# Reshaping a nanobody interface against an HxlR family regulator

The target is a DNA-binding HxlR family transcriptional regulator from Crossiella.

Target sequence: MGNRIDWLGIYRTTRQLHTEWSTAVLAALYGGPLRYMVLRRTMQDGDLAQGKILHDSVLNKTLQILLSEGLIWRKDMTIGMQSIVCYGLTDTAVDLIDRLNTAVPRASERVAR

Starting nanobody: QVQLVQSGGGLVQAGGSLRLSCAASVRISIINDLGWYRQAPGKQRELVADILNGRYIDYADSGKGRFTISRDNAKNTVYLQMNRLKPEDTAVYYCHAAIFSEDVYDAWGQGTQVTVSS

Computed backbone of the complex, before any changes:
Amino acid sequence: MGNRIDWLGIYRTTRQLHTEWSTAVLAALYGGPLRYMVLRRTMQDGDLAQGKILHDSVLNKTLQILLSEGLIWRKDMTIGMQSIVCYGLTDTAVDLIDRLNTAVPRASERVAR
Amino acid sequence: QVQLVQSGGGLVQAGGSLRLSCAASVRISIINDLGWYRQAPGKQRELVADILNGRYIDYADSGKGRFTISRDNAKNTVYLQMNRLKPEDTAVYYCHAAIFSEDVYDAWGQGTQVTVSS
């Protein structure tokens, strides 16, 4: 009835987020849409990079996965006489992030590594 | 929807300095791409400097070391400080802003002439 657990939804969600850079893309886009170059620099400069180098081939593959999962959108446009590609979160992704954030224990409650 | 009003510019001797100003009709903190372009007669408009998402500043090689882009959030204004001007810097200078949302759009300022005499 109303208490049934959606195991298929849980499975799809956990699968979508286990790639190394997927969460970093979502985190970078949470504040709003970004052009490709800013997205890449934001991800490389952020805490989720953990000192690793982000290669364009890895980023492009990650973006294709997130597009196919309906978590991000892509828009080709001309800005300032340049052709650019812009990415943003879908409403599905924003909702997913907000729900996951309520499930994450607060930092003071986590066991230190 | 963003309106950009430029000021500054004019005639200056080589080696001189100018500061261009561009006032935005919205808070510049919400502008994704904010920058300066120039167009010399018979040439294509080219990027001079930009500030992307308030963080990433880039300069074209032609003005690197001589030009400085900056902004004043309280005045909703972006500046281009141009030092050690050369005759080849003679062009119409345009400010440019883009806001990324569901309906991404951009706007250009009206243009300001900079003329550098030898």

The site spans a target helix carrying V38, R41 and D45, the preceding loop at P33–R35, and strands carrying K75, M77, I79 and C86. Numbering is sequential along each chain, and residues belong to the nanobody unless marked as the target's. All structures were computer models, and the effects on binding were predicted from them rather than measured.

## Round 1: N53W

In CDR2, N53 rested against target V38. With tryptophan there, predicted affinity decreased sharply. No reliable bound arrangement emerged, so crowding by the large ring is only a possible explanation.

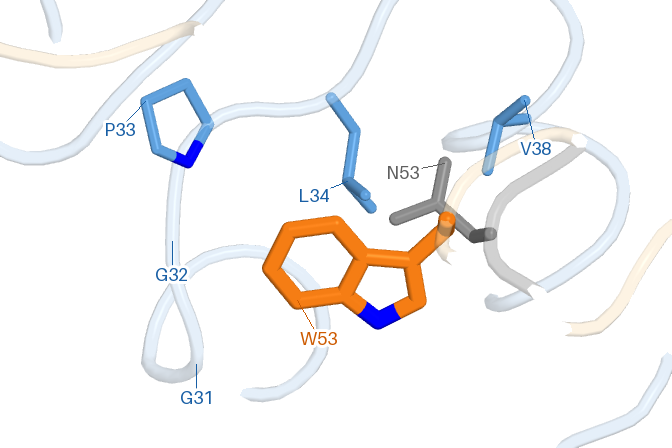
N53W near target L34 and V38, with the old side chain gray, the new one orange and target residues blue. Only one of the repeated predictions is pictured each time, with dashes for its possible hydrogen bonds; the text goes by what most predictions agree on, which may be fewer bonds.

## Round 2: N53E

Glutamate was tried at the same position beside target V38, and the modelled interaction got weaker. E53 touched target L34 and V38, while F100 lost target I84. A charge may be poorly suited to these nonpolar neighbors.

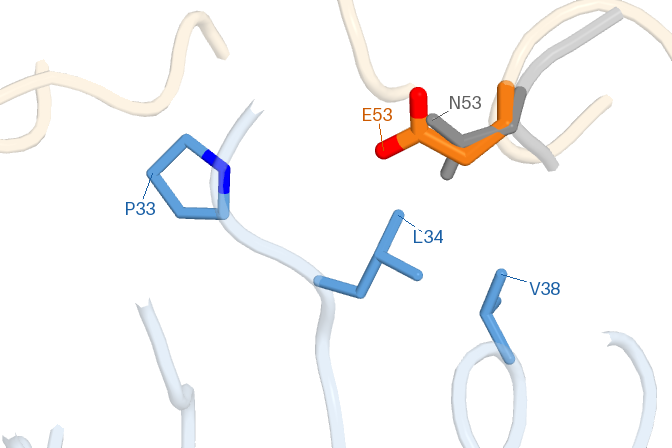
N53E beside target P33, L34 and V38.

## Round 3: D33E/F100L/V104P

D33 in CDR1 formed a salt bridge with target R35. In CDR3, F100 lay against target P33, L34, R35, I84 and C86, and V104 against target M77. Substituting all three left predicted affinity about the same.

The nanobody shifted, with E33 keeping the salt bridge, L100 trading target R35 and I84 for M77, and P104 adding target K75. Gains at N53 may have offset losses at Y56.

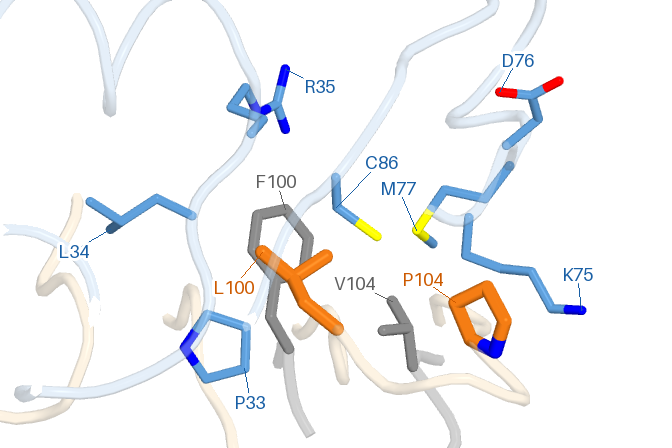
F100L and V104P among target P33, L34, K75, M77 and C86.

## Round 4: Y56F

Y56 in CDR2 leaned on target V38 and R41 and hydrogen-bonded to target D45. Removing its hydroxyl made little difference to predicted binding. F56 kept both packing contacts, suggesting that the hydrogen bond was dispensable.

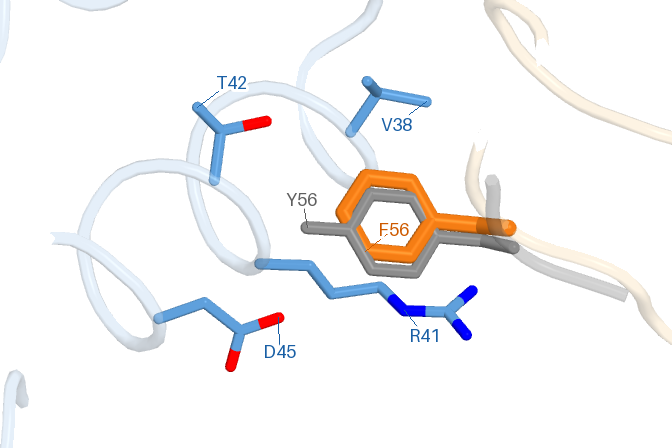
Y56F alongside target V38, R41 and D45.

## Round 5: D33S

Serine replaced the aspartate paired with target R35. This was predicted to impair binding severely, and the complex could not be modelled with confidence. A short, neutral side chain cannot form the salt bridge, which probably contributed.

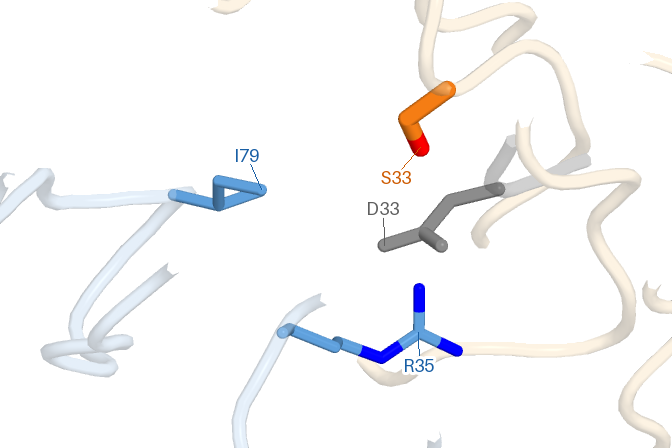
D33S with target R35 and I79.

## Round 6: N53V

N53, next to target V38, became valine, and predicted affinity decreased. Like glutamate, valine added target L34 while F100 lost target I84. Charge alone therefore cannot explain both results; asparagine's shape and neutral polarity may fit this spot better.

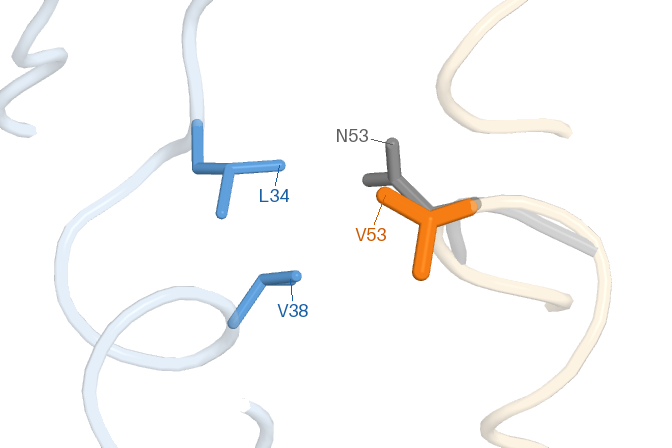
N53V next to target L34 and V38.

## Round 7: L52I

L52 in CDR2 contacted target R35 and V38. With its isomer isoleucine, the modelled interaction held steady. I52 lost target V38, but framework residues Y37 and R45 gained hydrogen bonds to target Q82 and M81, respectively, perhaps compensating.

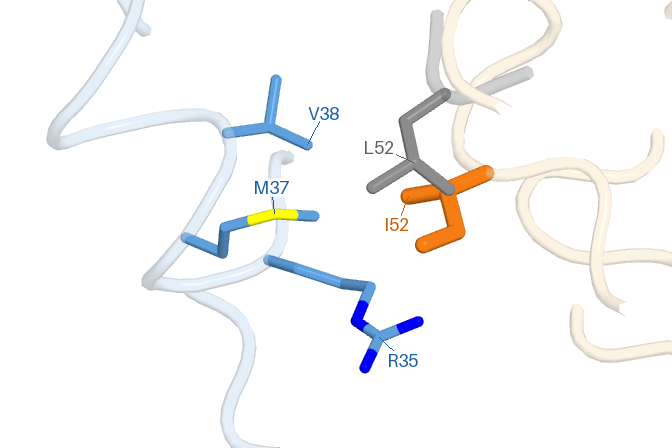
L52I near target R35, M37 and V38.

## Round 8: Y56A

Alanine replaced the tyrosine that met target V38, R41 and D45. The substitution was predicted to impair binding. A56 only grazed target R41, and since phenylalanine had been tolerated, the ring's packing against the helix seems to be what mattered.

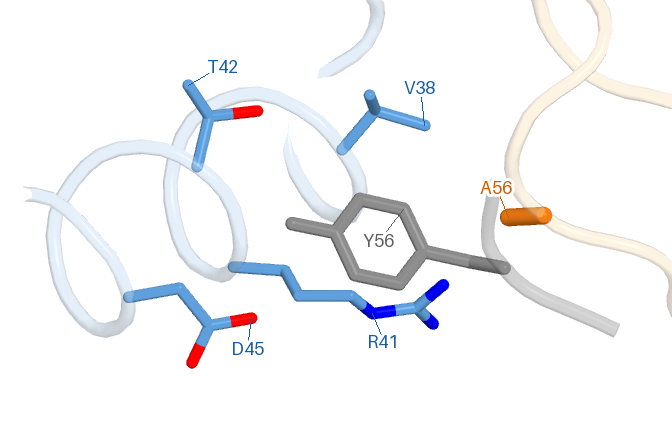
Y56A with target V38, R41 and D45.

## Round 9: D33E/N53E/F100L

This round altered D33, paired with target R35; N53, on target V38; and F100, between the target loop and strands. Predicted affinity was essentially unchanged.

E33 kept the salt bridge, E53 added target L34, and L100 exchanged target R35 and I84 for I79. N53E had been unfavorable alone, so its effect apparently depended on the accompanying substitutions.

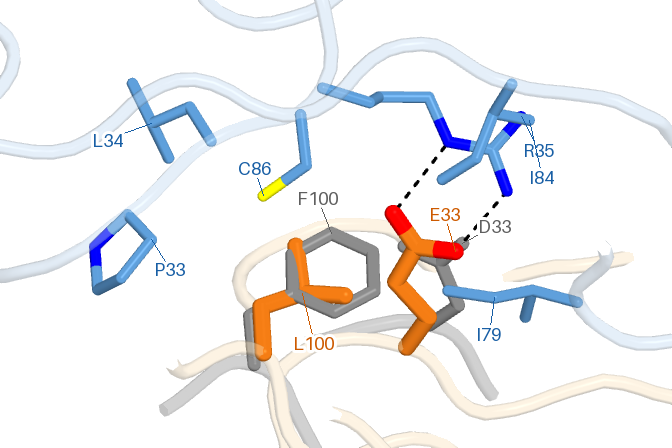
F100L and D33E among target P33, R35, I79 and C86.

## Round 10: N53W/Y56Q/F100I

N53 and Y56 lay along the target helix, and F100 reached from target P33 to C86. With all three replaced, the modelled interaction got much weaker and no dependable placement was found. N53W alone had done likewise, so the other two substitutions could not be judged. The starting nanobody remained the running best.

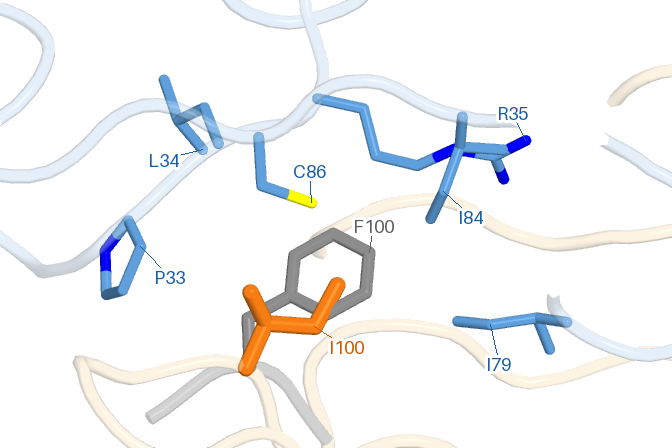
F100I with target P33, L34, R35 and C86.

## Round 11: D106Q

D106 in CDR3 only brushed target G80. Glutamine here was predicted to improve binding, and this design became the running best.

Q106 settled against target M77 and hydrogen-bonded to the backbone of target T78. Glutamine is longer than aspartate and can donate hydrogen bonds as well as accept them, which probably helped it engage the strand.

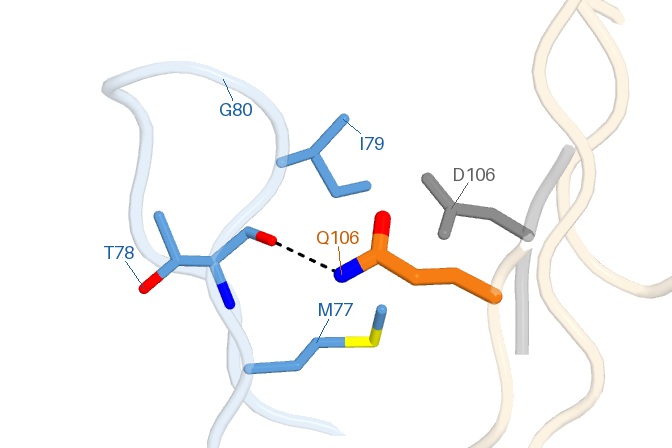
D106Q beside target M77, T78, I79 and G80.

## Round 12: D33E

With Q106 carried forward, the aspartate bridging to target R35 was lengthened by one carbon. Predicted affinity decreased steeply. Yet E33 kept the salt bridge, and N53 gained a hydrogen bond to the backbone of target P33. The contacts do not explain the loss.

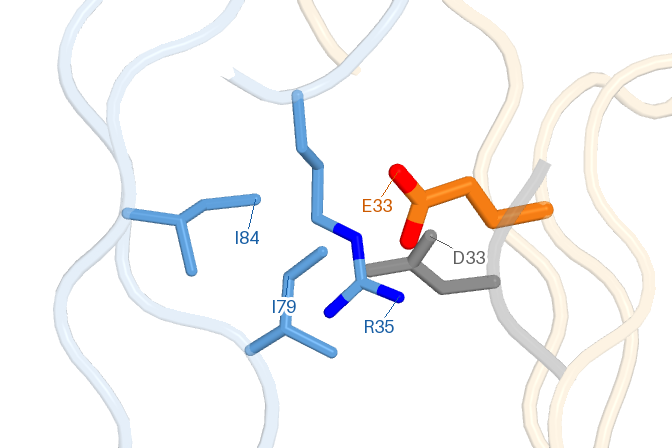
D33E near target R35, I79 and I84.

## Round 13: D33E/A98L/F100L

In the running best, D33 paired with target R35, A98 in CDR3 scarcely reached target M77, and F100 touched target P33–R35, M77, I84 and C86. Changing the three weakened the modelled interaction.

E33 retained the salt bridge and L98 met target M77, but L100 kept only target P33, L34 and C86. L52 also lost target R35, and Y56 lost target V38. These losses may have outweighed the gains.

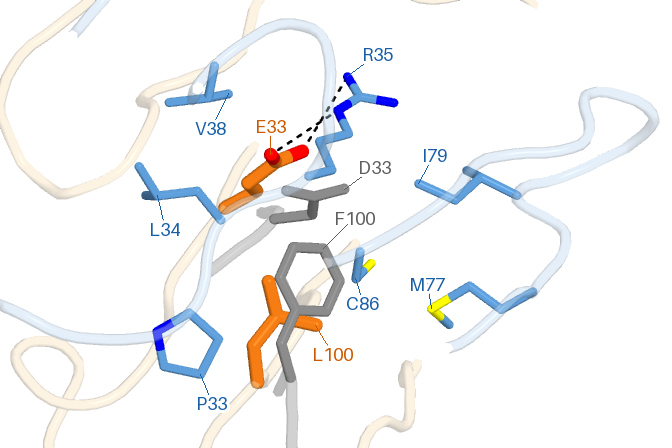
F100L and D33E with target P33, L34, R35 and C86.

## Round 14: A98L/F100L/V104P

These substitutions all lay in CDR3, where A98 was at the edge of target M77, F100 spanned the target loop and strands, and V104 touched target K75 and M77. Predicted affinity increased, and all three joined D106Q in the running best.

L98 contacted target R35 and M77, L100 held target P33–R35 and C86, and P104 kept valine's partners. L52 moved from target R35 to M37, and Y56 gained a hydrogen bond to the backbone of target R41.

Two leucines may fill this surface more evenly, while proline may stiffen the loop. No single substitution can take the credit: even round 13 differed at both positions 33 and 104.

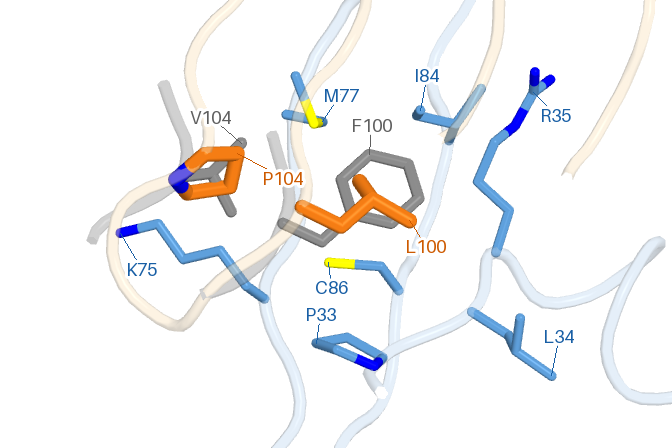
F100L and V104P among target P33, R35, K75, M77 and C86.

## Round 15: L52I/N53Y/D58Y

Within CDR2, L52 touched target M37 and V38, N53 touched target L34 and V38, and D58 formed a salt bridge with target R41. The combination was predicted to impair binding greatly.

I52 kept only target V38, Y53 met target L34 and the backbone of target P33, and Y58 found no stable partner. Y56 lost both hydrogen bonds. The missing salt bridge and the bulk at position 53 are plausible causes, though neither was isolated here.

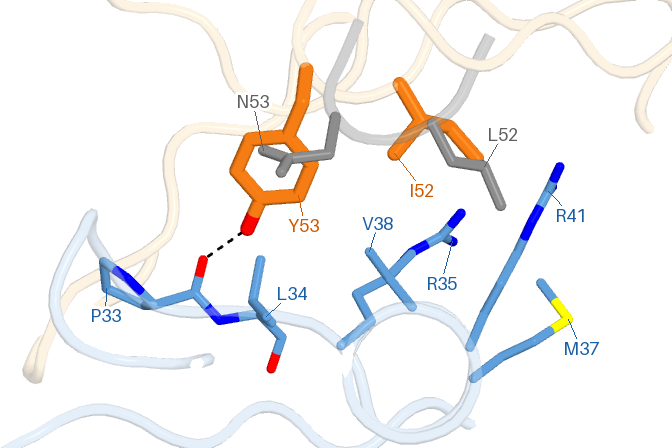
N53Y and L52I near target P33, L34, M37 and V38.

## Round 16: Y56W

Y56 covered target V38, R41 and D45, hydrogen-bonding to the latter two. Tryptophan left the modelled interaction about as strong. W56 lay against target R41 and D45 without those bonds, again suggesting that an aromatic surface sufficed. Tyrosine was retained.

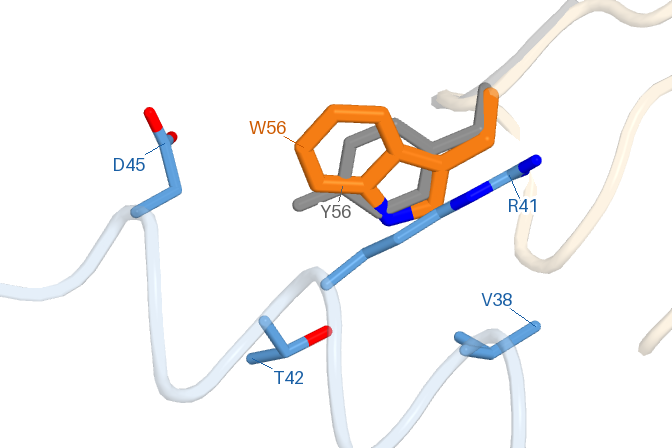
Y56W alongside target V38, R41 and D45.

## Round 17: Q106D

Q106, hydrogen-bonded to the backbone of target T78, was returned to aspartate. Predicted affinity hardly moved. D106 only skimmed the strand, but L98 gained target I79 and I84 while losing R35, and P104 gained target C86. The remodelled CDR3 may have made glutamine less important, though Q106 stayed in the running best.

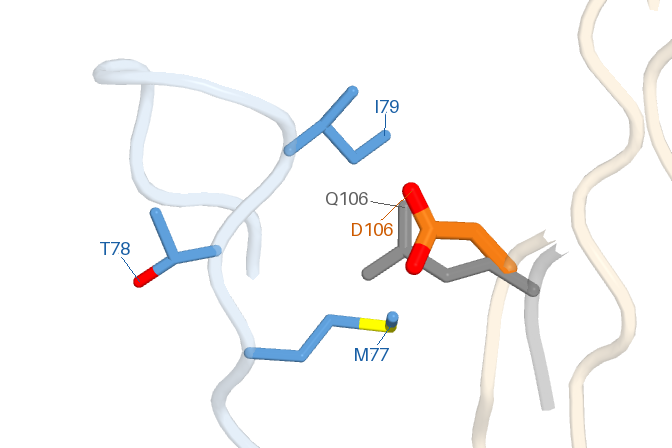
Q106D beside target M77, T78 and I79.

## Round 18: L100D

Aspartate replaced the leucine nestled among target P33, L34, R35 and C86. The modelled interaction got far weaker. D100 made only glancing contact with target G31 and P33, and a new salt bridge from D103 to target K75 did not compensate. This largely nonpolar patch probably disfavors a short, charged side chain.

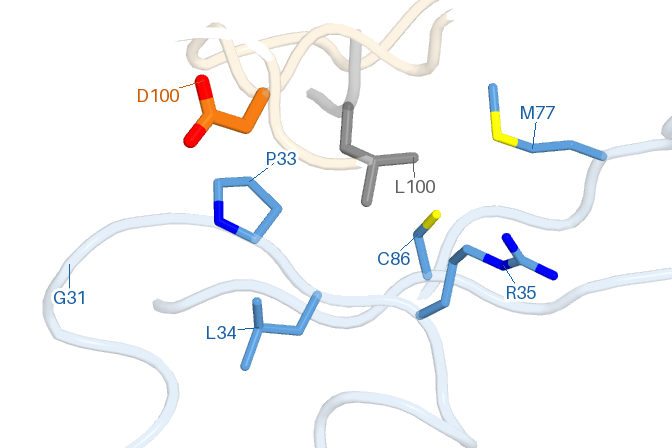
L100D with target G31, P33, L34, R35 and C86.

## The resulting design: A98L/F100L/V104P/D106Q

The overall best came from round 14 and was predicted to bind far better than the start, with a confidently modelled interface.

Final sequence: QVQLVQSGGGLVQAGGSLRLSCAASVRISIINDLGWYRQAPGKQRELVADILNGRYIDYADSGKGRFTISRDNAKNTVYLQMNRLKPEDTAVYYCHALILSEDPYQAWGQGTQVTVSS

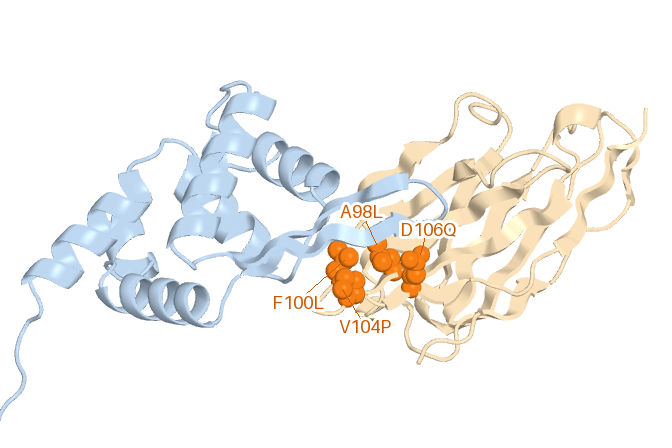
The whole final complex, with the target pale blue, the nanobody pale orange and the changed side chains as orange spheres.

## What this target wants from a binder

The predictions favor nonpolar CDR3 side chains over target P33, L34, M77 and C86, best supplied here by L98, L100 and P104 together. Glutamine at 106 reaches the backbone of target T78, although its advantage faded once that trio was present.

Around this patch, they favor aspartate at 33 opposite target R35, asparagine at 53 beside target V38, and an aromatic ring at 56 against target R41. Leucine or isoleucine can serve at 52. Keeping D58 paired with target R41 looks prudent, though it was never changed alone.

The substitutions to avoid are aspartate at 100, alanine at 56, bulky rings at 53 and serine at 33. Glutamate or valine at 53 and even the conservative D33E also lowered predicted affinity on their own, so keeping a contact is no guarantee of keeping its benefit.